Interviewer: The starting design is a 65-residue minibinder against a LEA type 2 family protein from Gammaproteobacteria.

Target: MINSHPVEVKLESLEFVKANPFEQRFKLNINIKNSQSKKLYVRTLDYKVLLNGIEISTGEEPIWQDIPAFSTQQFDIVVSTNIWGELKPIVNSIKDTREVNYYFTGNLMTGSLLNQRISYVRHSGTLTPDQLPMKKIQRLQKLAPTLNF

Starting binder: DEVDEDRFTLLLLFLMAVAAGDEAAERFARFARELAKYPEFREQARELERLAREVIRERRRRRRR

How does it sit?

Designer: Structures and outcomes here are all computed, so treat them as informed guesses rather than measurements. The binder has three helices. On the first, F8, L11 and M16 lie against hydrophobic target residues, while E2, E5 and D6 form salt bridges with target K136 or R139. The second helix and following loop cover target L140, L143 and A144. The third runs past target W84, L87 and K95.

Interviewer: Taking that binder as the baseline, how does L11→F + E58→R rank?

Designer: The baseline is predicted to bind more strongly. Binder L11 nestles against target I83, W84 and L87, and binder E58 pairs with target K95. The variant has no reliable placement. A ring may crowd the first site and arginine may repel the lysine, but their effects can't be separated.

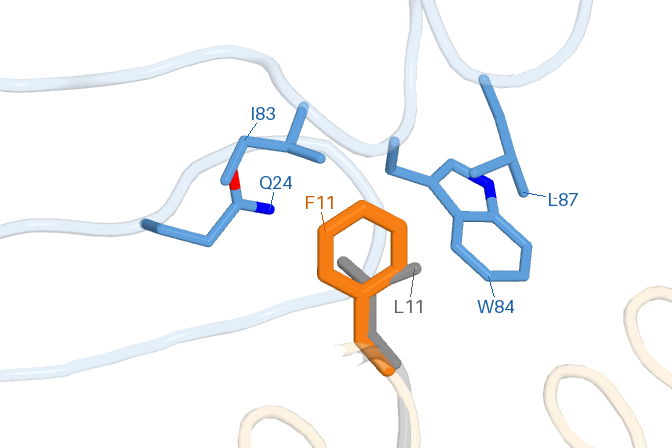
L11→F beside target I83, W84 and L87, with the old side chain gray, the new one orange and target residues blue. Throughout, dashed lines are the polar contacts of just the one model drawn; the description keeps to bonds found in a majority of the models.

Interviewer: Is binding worse or better with E2→D?

Designer: Neither; predicted binding is about the same. The shorter acid loses the salt bridge to target R139 and only grazes it, suggesting that this pairing at the binder's tip is dispensable.

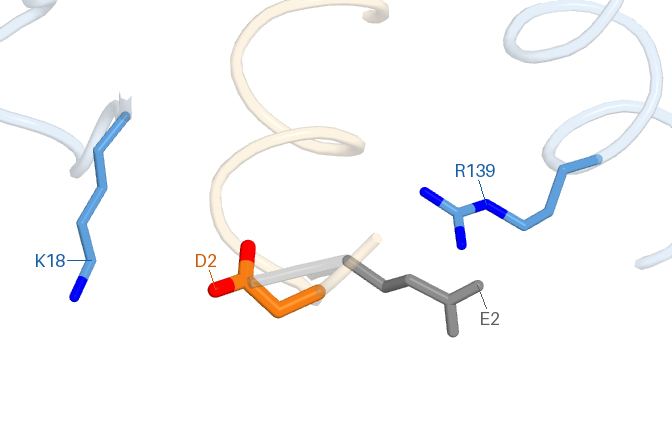
E2→D with target K18 and R139.

Interviewer: Would L11→Y compromise the hold?

Designer: Yes, the predicted loss is large. The variant can't be placed with confidence, so its contacts are unknown. My inference is that the greasy patch at target I83, W84 and L87 suits leucine better than a bulky ring with a hydroxyl to bury.

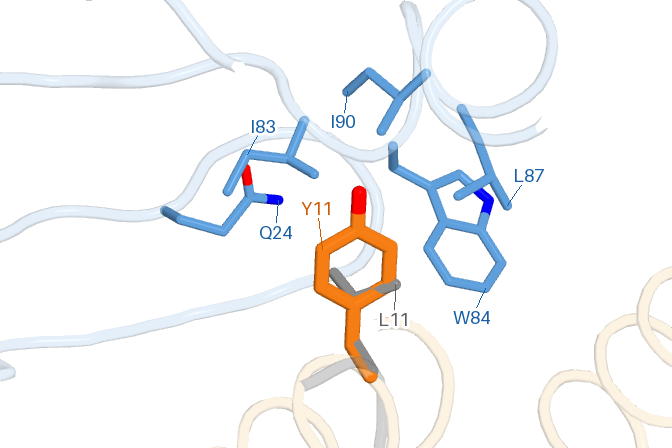
L11→Y with target I83, W84, L87 and I90.

Interviewer: Gain, loss or no change from E5→I?

Designer: No real change is predicted. Glutamate on helix 1 touches target F16 and forms a salt bridge with target K136. Isoleucine only rests against that lysine, so this charge pair also seems optional.

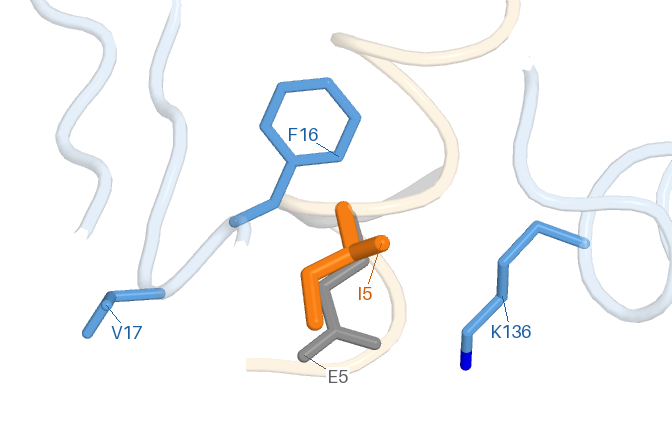
E5→I with target F16, V17 and K136.

Interviewer: What do you predict M16→A does to target engagement?

Designer: Probably very little. Methionine reaches from helix 1 to target L127, T128 and P129, and alanine keeps only the proline. Elsewhere, binder E58 gains packing against target K95, while binder E5 loses packing against target K136. The long side chain appears unnecessary, but removing it brings no advantage.

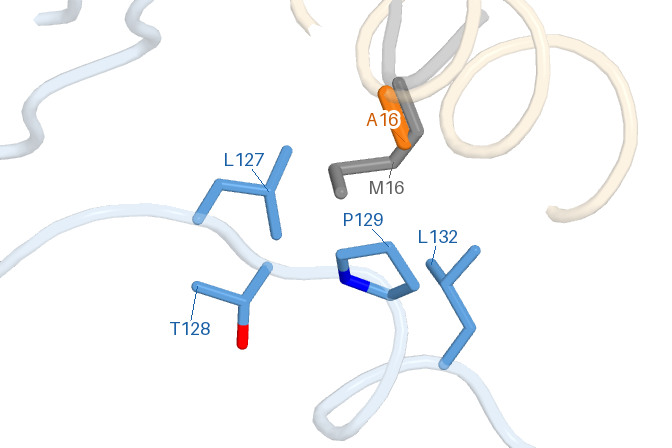
M16→A with target L127, T128, P129 and L132.

Interviewer: Would T9→V + M16→A tighten or loosen the grip?

Designer: Neither, by prediction. Valine is close to threonine in shape and keeps its contacts with target K136, I137 and L140, so the hydroxyl seems unimportant. Alanine again touches only target P129, and binder F8 loses contact with target A19.

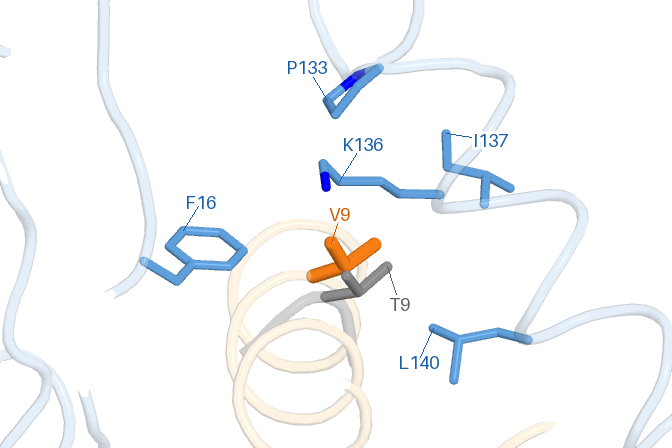
T9→V with target K136, I137 and L140.

Interviewer: Which binds more strongly, the baseline or A19→H + F28→L?

Designer: The baseline, by a wide predicted margin. Binder A19, late in helix 1, sits against target R98 and E99, and binder F28 on helix 2 meets target F149. No dependable arrangement emerges for the variant. Histidine may be too large, or the lost aromatic contact may matter; this pair can't tell us which.

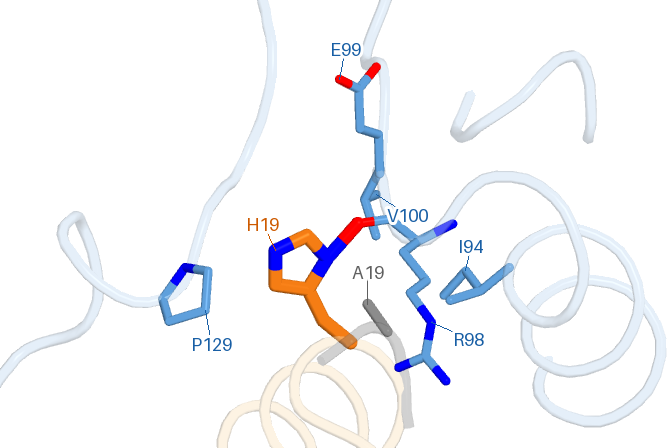
A19→H with target I94, R98, E99 and V100.

Interviewer: Is A19→E better or worse?

Designer: Binding is expected to be worse. Glutamate might seem a partner for target R98, but target E99 is adjacent, and the variant's position is uncertain. A shortage of room would fit both this result and the histidine variant, with charge repulsion possibly contributing here.

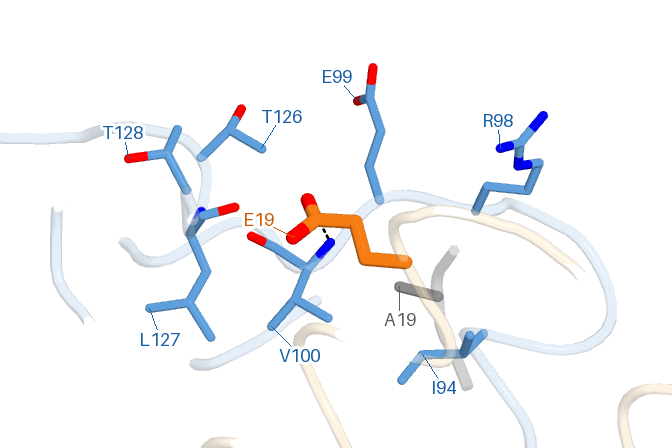
A19→E with target R98, E99, V100 and L127.

Interviewer: Is A20→Q likely to compromise the hold?

Designer: Unlikely; the hold is predicted to tighten, and this becomes the baseline. Alanine at this helix 1 position just brushes target R98, while glutamine just brushes target P129. Such faint contacts don't explain the gain.

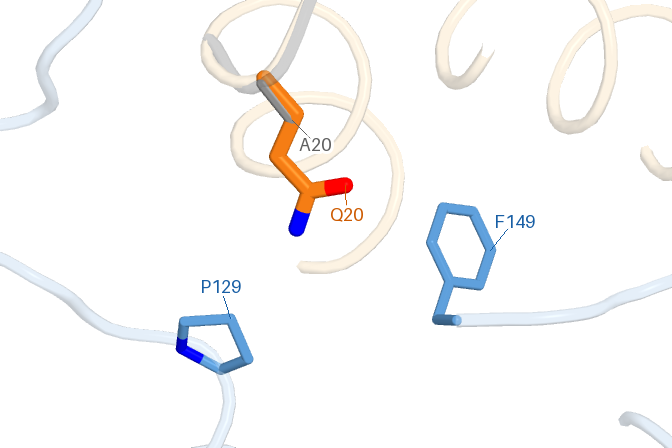
A20→Q with target P129 and F149.

Interviewer: Does D6→G bring a gain, a loss or no change?

Designer: Essentially no change in predicted binding. Glycine gives up the salt bridge to target R139 and most of the contact with target L140, while binder F31 picks up target Q141. Another acid early in helix 1 looks individually expendable. The baseline keeps aspartate.

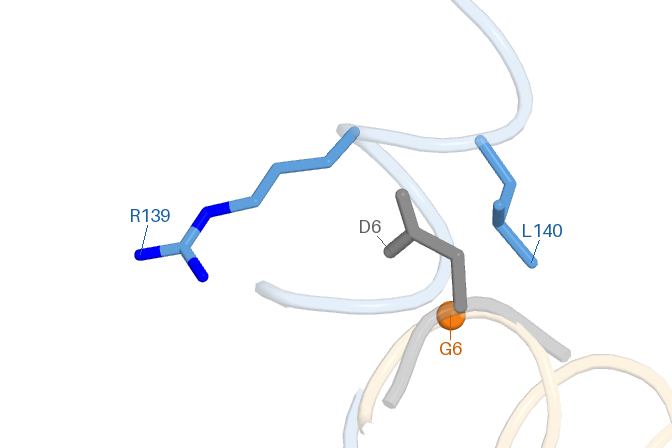
D6→G with target R139 and L140.

Interviewer: What is the consequence of L11→Y + E47→W for engagement?

Designer: Much weaker engagement is predicted. Binder L11 and E47, the latter on helix 3, both touch target W84 in the baseline, and the variant has no trustworthy fit. Tyrosine alone already gives a large predicted loss, so it could account for this one, leaving tryptophan's effect unknown.

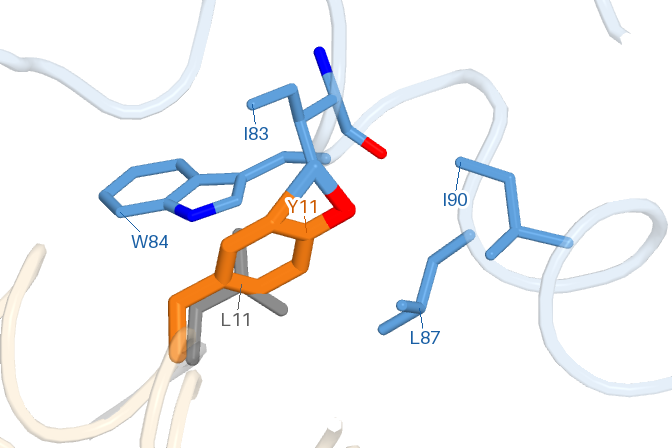
L11→Y with target I83, W84, L87 and I90.

Interviewer: Would L10→V + L15→V loosen the grip or tighten it?

Designer: Loosen it, according to the prediction. On helix 1, position 10 makes fuller contact with target L140, and position 15 trades target I94 for V100. Binder L13 shifts from target I137 to L132 and L147, while binder T9 and F41 lose target K136 and L140, respectively. Valine is shorter and less comfortable in a helix, which may unsettle the packing, though neither change is isolated.

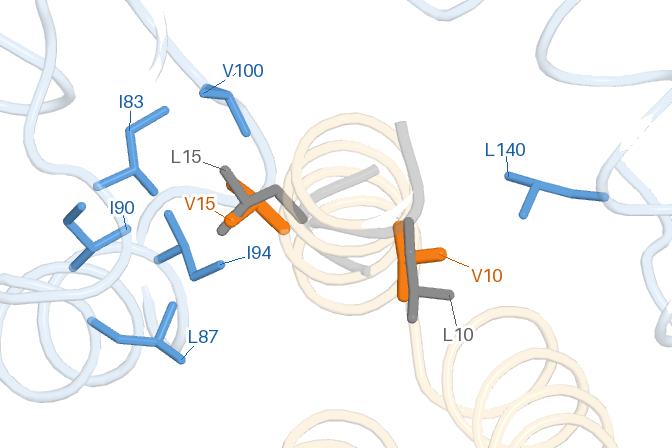
L10→V + L15→V with target I94, V100 and L140.

Interviewer: Rank R27→Q against the baseline.

Designer: They look equivalent in predicted binding. Arginine on helix 2 donates a hydrogen bond to the backbone of target N148, whereas glutamine leans on target F149. One contact may offset the other, and arginine stays.

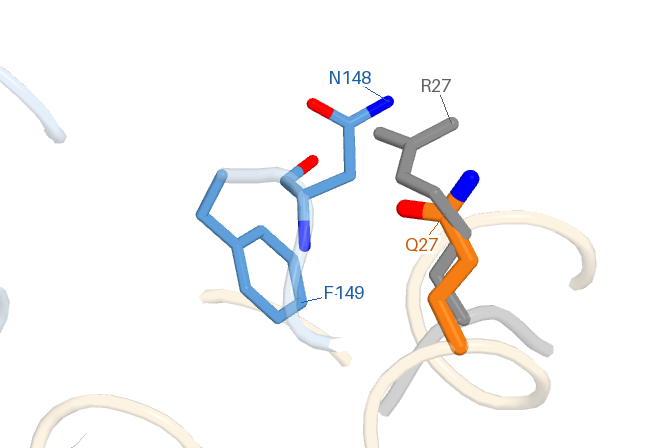
R27→Q with target N148 and F149.

Interviewer: Worse or better with A25→L?

Designer: Better, as computed, so it joins A20→Q in the baseline. Neither side chain at this helix 2 position keeps contact with the target. However, binder V18 now reaches target V91, and binder A19 gains a backbone hydrogen bond to target R98. Leucine may brace the binder and help seat the end of helix 1.

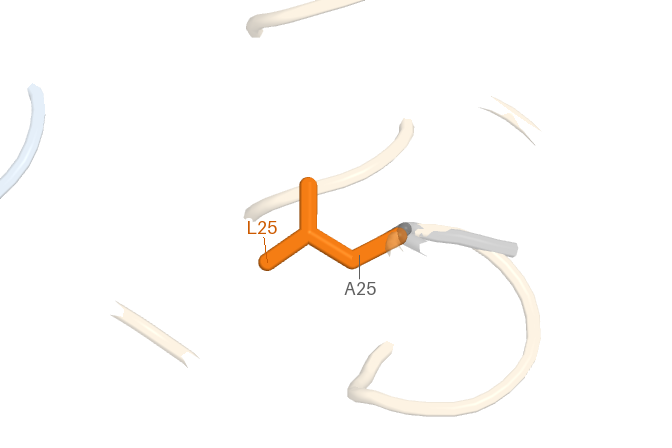
A25→L, with no target residue near enough to be drawn.

Interviewer: Would E47→R + R59→I compromise the hold?

Designer: Unlikely; the modelled hold tightens, and both helix 3 changes carry forward. Position 47 still lies against target W84, where arginine could interact favorably with the aromatic ring. Isoleucine makes no lasting target contact but removes a positive charge near target R98. Binder E43 also gains contact with target F22, and binder E2 regains its salt bridge to target R139. Either change, or both, could be responsible.

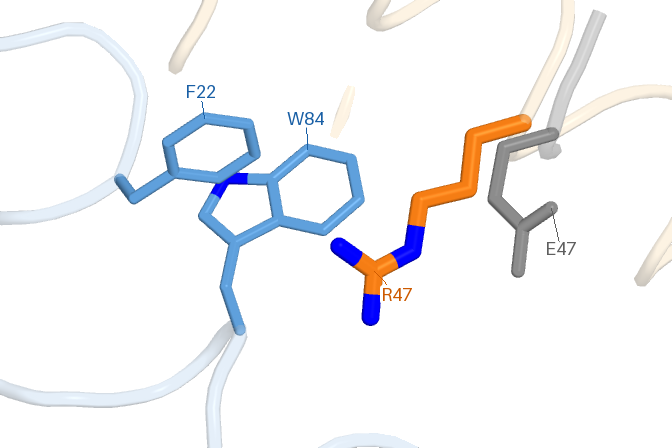
E47→R with target F22 and W84.

Interviewer: Gain, loss or no change from F28→Y?

Designer: No appreciable change is expected. In this baseline, binder F28 no longer touches the target consistently, and tyrosine only skims target F149, so the hydroxyl probably has little to do. Binder L15 gains target V100, while binder D4 and T9 lose target F16 and I137, respectively.

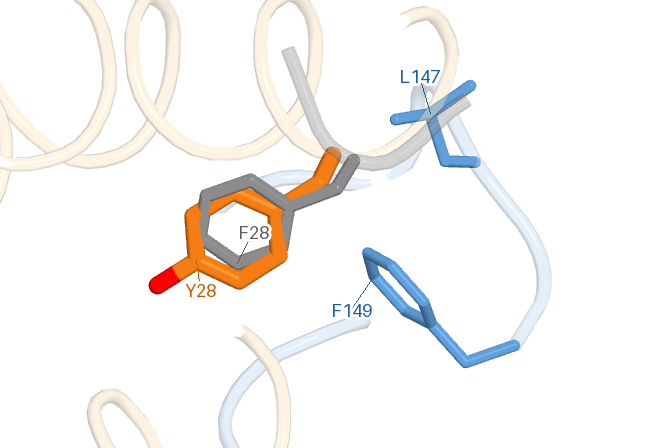
F28→Y with target L147 and F149.

Interviewer: What do you predict for engagement with E34→W?

Designer: I expect it to stay about level, so the baseline stands. Glutamate on helix 2 touches target A144. Tryptophan keeps that contact, adds target P145 and T146, and hydrogen-bonds to the backbone of target L143. The contacts don't explain why this wider coverage brings no benefit.

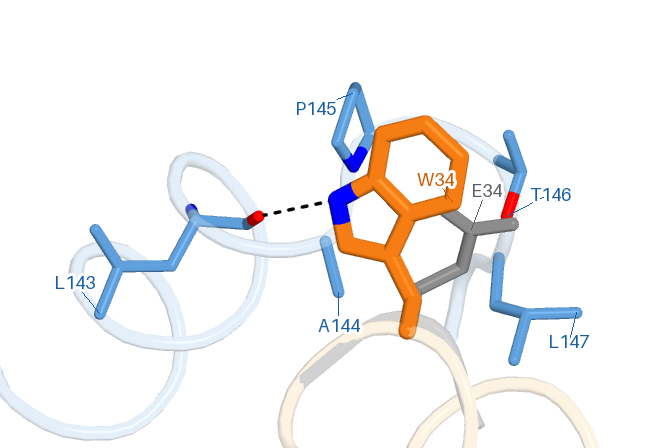
E34→W with target L143, A144, P145 and T146.

Interviewer: Which design comes out best overall?

Designer: The one carrying A20→Q + A25→L + E47→R + R59→I. It is predicted to bind far better than the start, with a confidently modelled interface.

Final binder: DEVDEDRFTLLLLFLMAVAQGDEALERFARFARELAKYPEFREQARRLERLAREVIREIRRRRRR

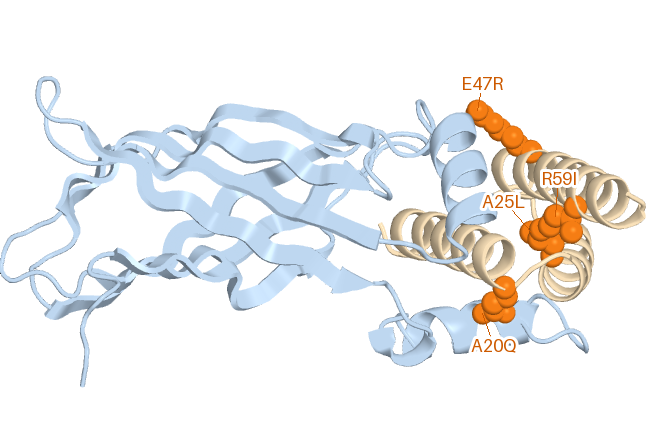
The final complex, with the target pale blue, the binder pale orange and side chains that differ from the start as orange spheres.

Interviewer: What does this target want from a binder?

Designer: The predictions favor a largely hydrophobic face on helix 1, with leucine at binder position 11 against target I83 and W84, a small alanine at 19 beside target R98, and leucines retained at 10 and 15. Binder F8 covers target F16 and F26, and binder F31, L35, Y38 and F41 cover the patch around target L140 and L143, though no variant tests those positions.

Around that face, they favor glutamine at binder position 20, leucine at 25, and arginine at 47 together with isoleucine at 59. Binder positions 2, 5, 6, 9, 16, 27 and 34 tolerate the replacements tried, as does 28 with tyrosine. The predictions argue against tyrosine at 11, glutamate at 19 and paired valines at 10 and 15. Phenylalanine at 11 and histidine at 19 are also suspect, although each appears only alongside another change.